Interviewer: The target is a DUF3861 domain-containing protein from Bacteroidota, possibly just one domain of it: MTEKRAHEYQIDIKHIKDIKGNAGNEQQVNLLFKNHDDIFKIMDMLTEKQLFENPQEARQFVLGLKLLGDVIMRNKQMELFSEMQPAFLNFMHKLKSKVK

The starting design is a 93-residue minibinder: SVDDLEEIAEEIQNPRWRRKAQRVIRLMRRLHRLWDEGRTEEAEEVQEELDRAAEILYNILQANKDSPDYEKLQQFGLAFEIIDFFDELAHMQ

Predicted starting complex, target first:
């Protein structure tokens, strides 16, 4: 096997409280994915840029963008994604200028 | 990945624009090699060149909304911006 090396990550989602404030149903999901980036370093660096006041928002943003970006790049031919591309491109272009 | 950018660039019909996209790709691959080798100062210089090359292509896209290449330039631009955003953050000093 000569595949490129990558970090291996696990994302755990657990339902701990329902909308009424009662105990959650203990449902959980484990997602495994590989990525060449050190995602925790990226989260720390974005937090340092203070784009978001809350560090949790920076972490959520990095993870969400990473996952969404991967799906979009794997599915470039889906018409569903083509309609969002102009706005998303403009968003990314502006985002990069604010964190440089 | 940068391989995704190559697939998109090959579909750009305007040969001048295709060559500009291919230059962006070459600069990205050079940047990745420099980071892998720990050559940080040289990587900073290549990043500046990459930024200028990418901005040229972005401006072409914005000025040519009626082009048959418009959608491919958008796909290329979006993929580039996502990849480069994470690359820069992962390698900031």
């Amino acid at each position: 096997m000569t595949e490129k090396r990558a970090h291996e990550y696990q994302i755990d989602i657990k339902h701990i409280k329902d909308i009424k404030g009662n105990a959650g149903n203990e449902q959980q999901v484990n997602l495994l994915f590989k990525n060449h980036d050190d995602i925790f370093k990226i989260m720390d660096m974005l937090t340092e840029k203070q784009l978001f006041e809350n560090p949790q928002e920076a972490r959520q943003f990095v993870l969400g963008l990473k996952l969404l970006g991967d799906v979009i790049m794997r599915n470039k031919q889906m018409e569903l994604f083509s309609e969002m591309q102009p706005a998303f491109l403009n968003f990314m272009h502006k985002l990069k200028s604010k964190v440089k | 990945s940068v391989d995704d950018l190559e697939e998109i660039a090959e579909e750009i019909q305007n040969p001048r624009w295709r060559r500009k996209a291919q230059r962006v790709i070459r600069l990205m691959r050079r940047l990745h090699r420099l980071w892998d080798e720990g050559r940080t100062e040289e990587a900073e210089e290549v990043q500046e060149e990459l930024d200028r090359a990418a901005e040229i292509l972005y401006n072409i896209l914005q000025a040519n909304k009626d082009s048959p290449d418009y959608e491919k330039l958008q796909q290329f631009g979006l993929a580039f911006e996502i990849i480069d955003f994470f690359d820069e953050l992962a390698h900031m000093q």

How does it sit?

Designer: Its fourth helix lies against the target's helices. Binder Leu78, Ile82, Phe85, Phe86 and Leu89 cover a nonpolar surface that includes target Ile42, Leu65, Phe88 and Met92. Helices 1 and 3 add flanking contacts, and acidic binder residues pair with target Lys76, Lys96 and Lys100. Every structure and outcome here reflects how a prediction model sees the interface, and none is a laboratory measurement.

Interviewer: What does Asp87→Ser, in helix 4, do?

Designer: Computed binding goes up. The aspartate sits near target Asp37, another negative charge, while serine only grazes that residue. Relief of charge repulsion is the likely reason. This variant becomes the reference, the best design so far, on which each new mutation is made and judged.

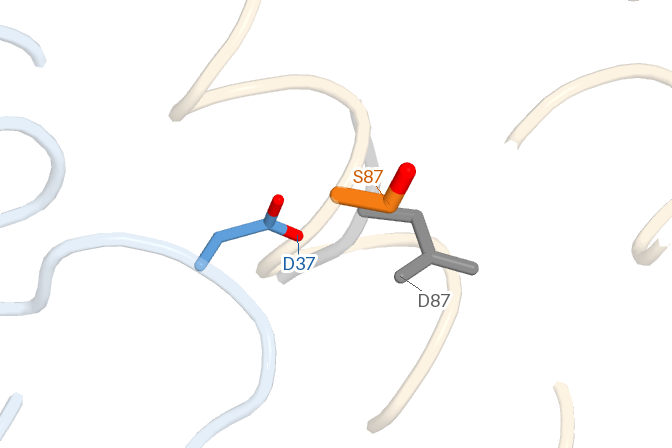
Asp87→Ser beside target Asp37, with the old side chain in gray, the new one in orange and target residues in blue. The close-ups each come from a single predicted structure, whose polar contacts are dashed; the description keeps to bonds found in a majority of the models.

Interviewer: And Leu89→Ile, further along that helix?

Designer: It ranks lower, so leucine stays. Leucine rests against target Ile42, Met45 and Leu46. Isoleucine keeps Ile42 but trades the others for target Val99. Both side chains are nonpolar and equal in size, which suggests that the position of the branch matters.

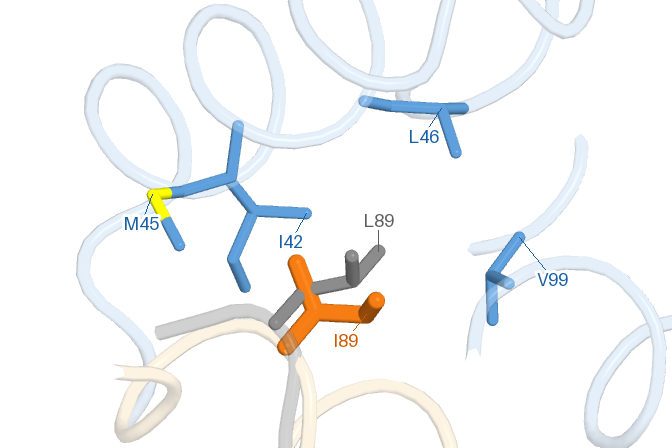
Leu89→Ile with target Ile42, Met45, Leu46 and Val99.

Interviewer: What about Ala90→Leu, next door?

Designer: Predicted affinity is lower, and alanine is kept. Alanine fits against target Asp37 and Ile42, and its backbone hydrogen-bonds to target Lys41. Leucine touches Lys41 and Ile42 without that bond, and binder Met92 loses target Met45. The extra bulk may displace this end of the binder.

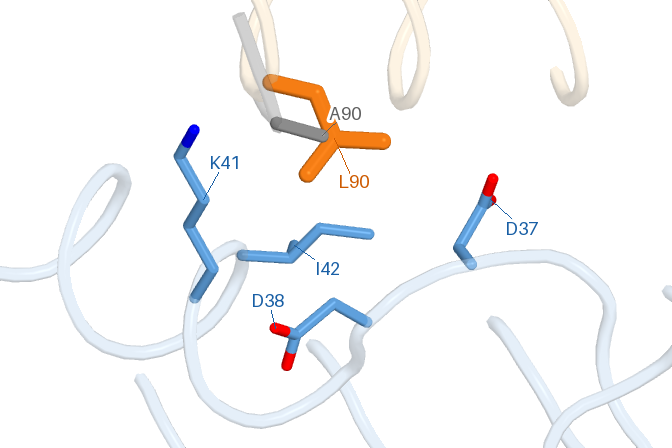
Ala90→Leu with target Asp37, Asp38, Lys41 and Ile42.

Interviewer: How does Leu61→Lys in helix 3 fare?

Designer: It is computed to be unfavorable and is dropped. Lysine makes fuller contact with the target's Leu89 than leucine does, and binder Gln74 gains target Gln85, so the contacts don't explain the result. Placing a charge beside a nonpolar side chain may carry a cost.

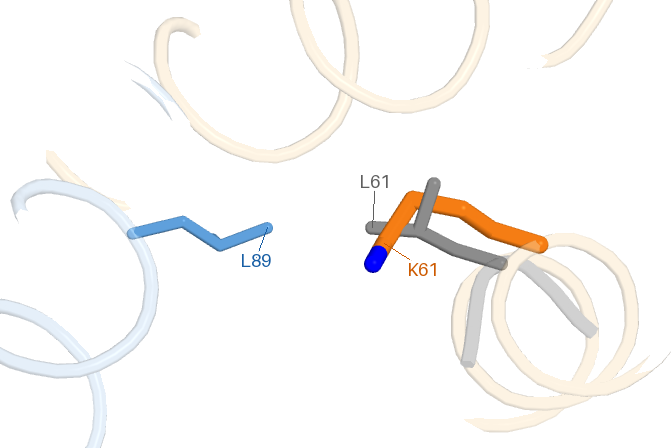
Leu61→Lys beside the target's Leu89.

Interviewer: Back in helix 4, what happens with Glu88→Pro?

Designer: Computed binding goes down sharply, so glutamate remains. It only brushes target Lys96 and Lys100, and proline has no stable contact. Binder Glu81 also shifts its packing away from target Met92 and Lys96, and binder Glu7 loses its salt bridge to target Lys76. Proline cannot donate a backbone hydrogen bond, so it probably distorts the main binding helix.

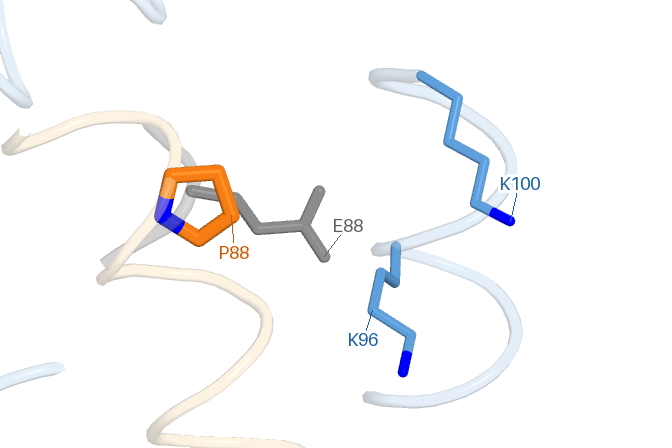
Glu88→Pro with target Lys96 and Lys100.

Interviewer: And Ile8→Glu, in helix 1?

Designer: Predicted affinity is about the same, and the reference keeps isoleucine. Both residues lie against target Lys76. Glutamate adds a salt bridge to it, but binder Glu7 loses its own. Amid other contact shifts, one charge pair seems simply to replace another.

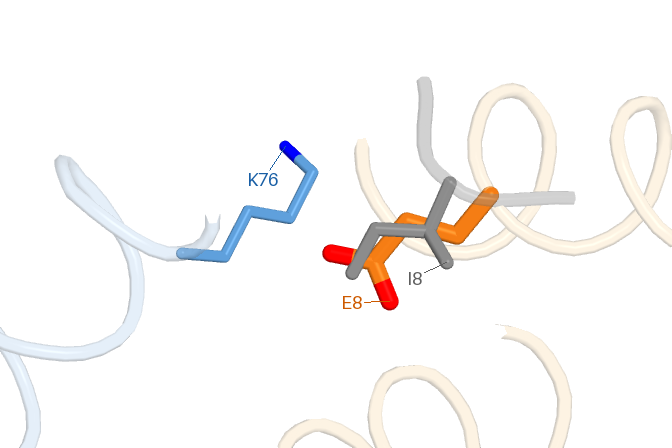
Ile8→Glu beside target Lys76.

Interviewer: What does Phe86→His do in helix 4?

Designer: That variant is predicted to bind more weakly and is set aside. Either ring meets target Ile42, Leu65 and Lys66, so the partners alone don't account for it. Histidine is smaller and more polar, and presumably suits this largely nonpolar patch less well.

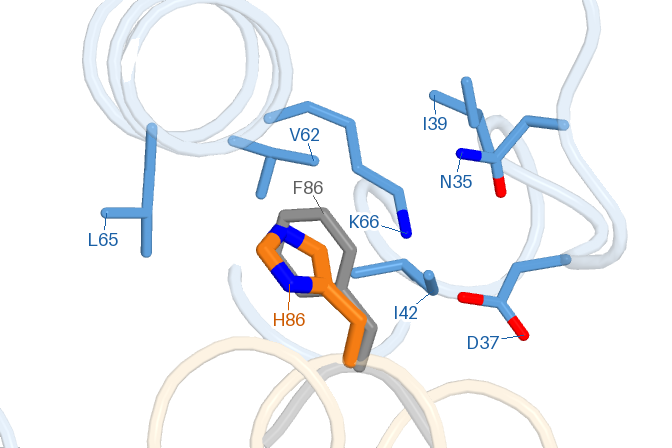
Phe86→His among target residues including Ile39, Ile42, Leu65 and Lys66.

Interviewer: How about Leu89→Phe?

Designer: It ranks below the reference, which stands. The ring keeps leucine's partners and also reaches target Lys49 and Val99. However, binder Phe85 loses Val99, and binder Glu7 loses its bridge to target Lys76. The ring may compete with its neighbor for space, so reaching more of the target need not mean a better fit.

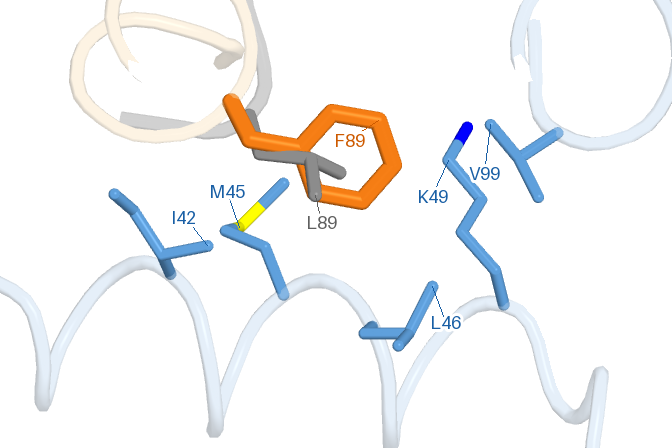
Leu89→Phe with target Ile42, Met45, Leu46, Lys49 and Val99.

Interviewer: And Ala79→Phe, earlier in helix 4?

Designer: This variant is predicted to bind more tightly. Alanine reaches only target Met73, whereas phenylalanine spans target Ile72, Met73 and Lys76. Binder Glu7 also settles against Lys76, and binder Gln75 hydrogen-bonds to that lysine's backbone. The ring appears to fill space that alanine leaves open. Phe79 joins Ser87 in the reference.

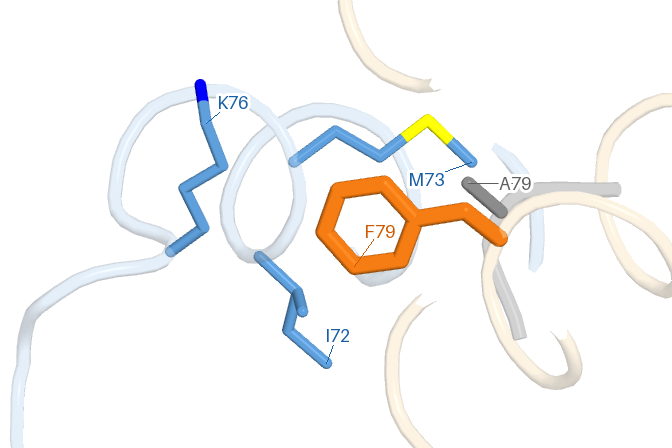
Ala79→Phe with target Ile72, Met73 and Lys76.

Interviewer: What comes of Leu89→Asp?

Designer: Predicted affinity is far lower, and the mutation is discarded. Leucine touches target Ile42 in this reference, while aspartate finds no lasting partner. In helix 1, binder Asp4, Glu7 and Ile8 also lose contacts with target Lys76. A short, charged side chain probably matches the nonpolar patch so poorly that the whole binder shifts.

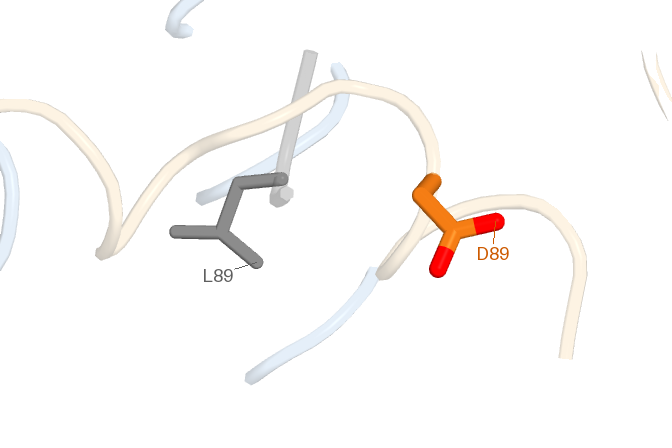
Leu89→Asp, with the old binder laid onto the new pose and no target residue near enough to draw.

Interviewer: What about Phe79→Gln?

Designer: Computed binding goes down, so phenylalanine stays. Glutamine retains target Met73 but gives up Ile72 and Lys76, and binder Asp4 and Glu7 lose their salt bridges to that lysine. A flexible polar chain seems a poor substitute for the ring's broad face.

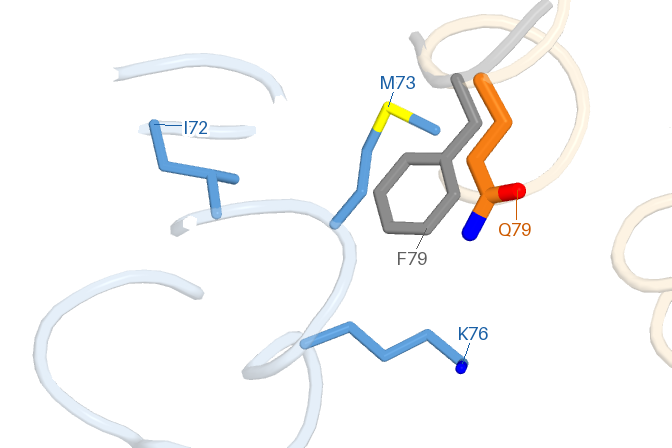
Phe79→Gln with target Ile72, Met73 and Lys76.

Interviewer: And Gln93→Met, at the binder's tail?

Designer: It ranks about level, leaving the reference unchanged. Either side chain merely skims target Met45, so this loop position probably contributes little.

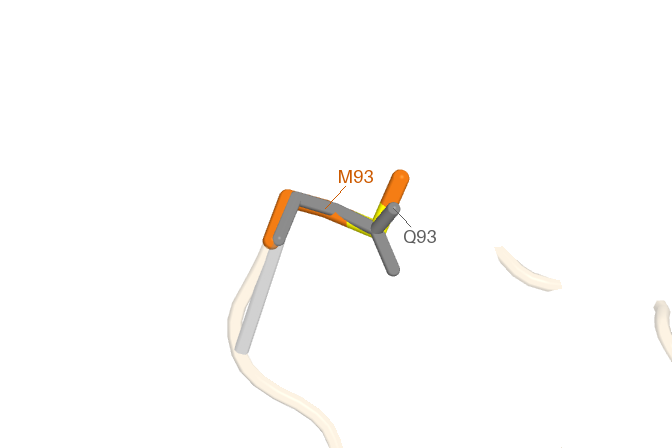
Gln93→Met, with no target residue near enough to draw.

Interviewer: How does Phe79→Met compare?

Designer: It is computed to be unfavorable, and Phe79 is retained. Like alanine and glutamine, methionine contacts only target Met73. Binder Asp4 also loses its bridge to target Lys76. Nonpolar character alone appears insufficient without the ring's size and shape.

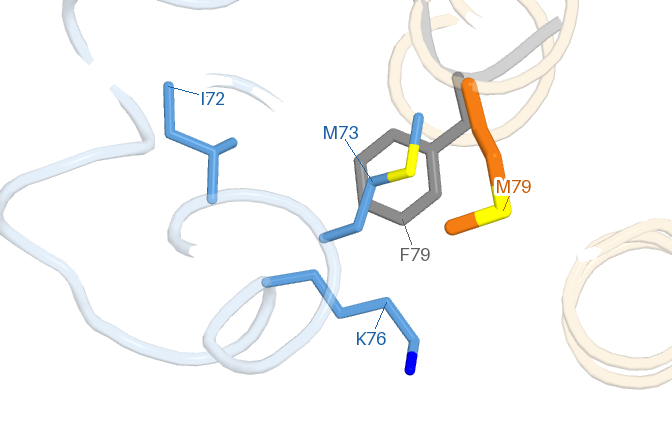
Phe79→Met with target Ile72, Met73 and Lys76.

Interviewer: What happens with Phe80→Arg, the next residue along?

Designer: The variant ranks lower and is not carried forward. Phenylalanine hardly meets target Lys96, but arginine puts a positive charge near it. Repulsion is a plausible cause, even though binder Glu88 gains a salt bridge to the same lysine.

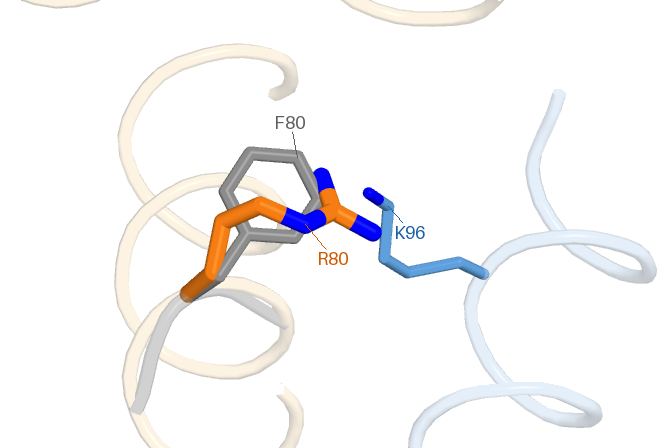
Phe80→Arg beside target Lys96.

Interviewer: And Gln74→Val, near the start of helix 4?

Designer: Predicted affinity is higher, and Val74 enters the reference. Both residues lie against target Gln85 and Pro86. Nearby, binder Leu61 now meets the target's Leu89, while binder Gln62 and Gln75 hydrogen-bond to target Asn90 and Gln85, respectively. The compact valine may let helices 3 and 4 settle more snugly.

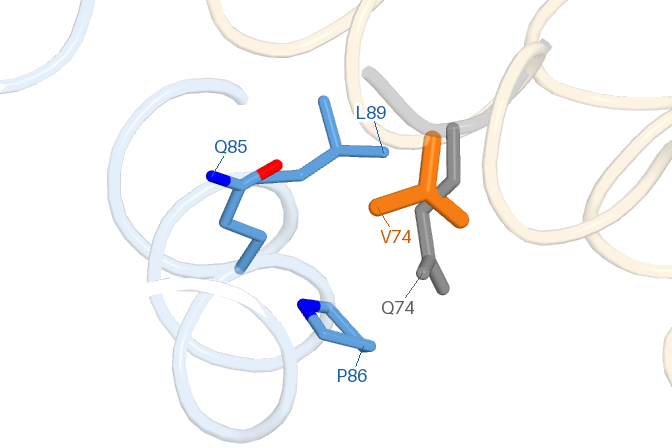
Gln74→Val with target Gln85, Pro86 and Leu89.

Interviewer: What does Leu89→Tyr do?

Designer: It is predicted to bind more weakly, so leucine remains. Leucine's contacts with target Ile42 and Met45 vanish, and tyrosine holds no consistent partner. Binder Ala90 loses its backbone hydrogen bond to target Lys41, and binder Glu81 and Phe85 lose packing against target Lys96. A bulky ring with a polar tip probably fits this site poorly.

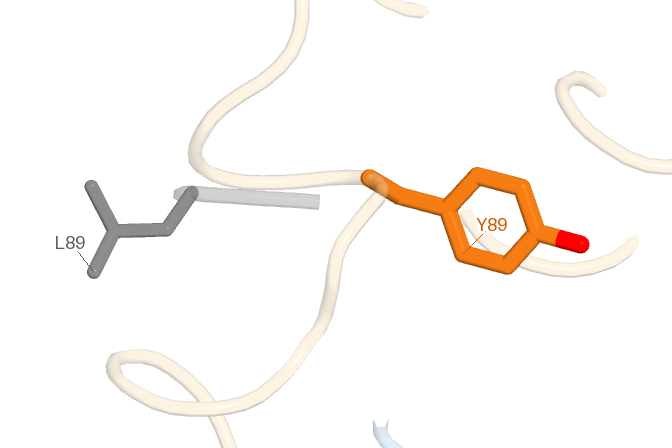
Leu89→Tyr, with the old binder superimposed on the new pose and no target residue near enough to draw.

Interviewer: Which design ranks highest overall?

Designer: The one combining Asp87→Ser, Ala79→Phe and Gln74→Val. It ranks far higher than the start, and its interface is predicted with confidence. Its sequence is: SVDDLEEIAEEIQNPRWRRKAQRVIRLMRRLHRLWDEGRTEEAEEVQEELDRAAEILYNILQANKDSPDYEKLVQFGLFFEIIDFFSELAHMQ

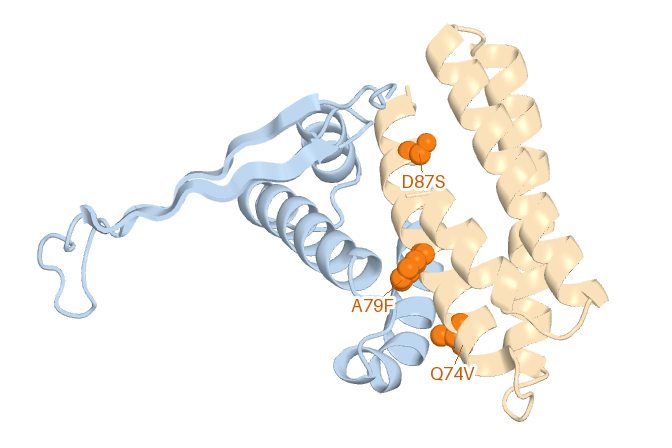
The final complex, with the target in pale blue, the binder in pale orange and the mutated side chains Val74, Phe79 and Ser87 as orange spheres.

Interviewer: So what does this target want from a binder?

Designer: The predictions favor a continuous helix with a nonpolar face, built here from binder Leu78, Phe79, Ile82, Ile83, Phe85, Phe86 and Leu89. Among the side chains compared, they prefer phenylalanine at 79 and 86, leucine at 89, a small alanine at 90, a compact valine at 74 and a neutral serine at 87. Around that face, the modelled salt bridges join binder Asp4 and Glu7 to target Lys76, binder Glu81, Asp84 and Glu88 to target Lys96, and binder Asp51 to target Lys100.

The predictions disfavor like charges near target Asp37 or Lys96 and, on the binder, lysine at 61, histidine at 86 and extra bulk at 89 or 90. The largest computed penalties come from proline within the binding helix and aspartate in place of the binder's Leu89.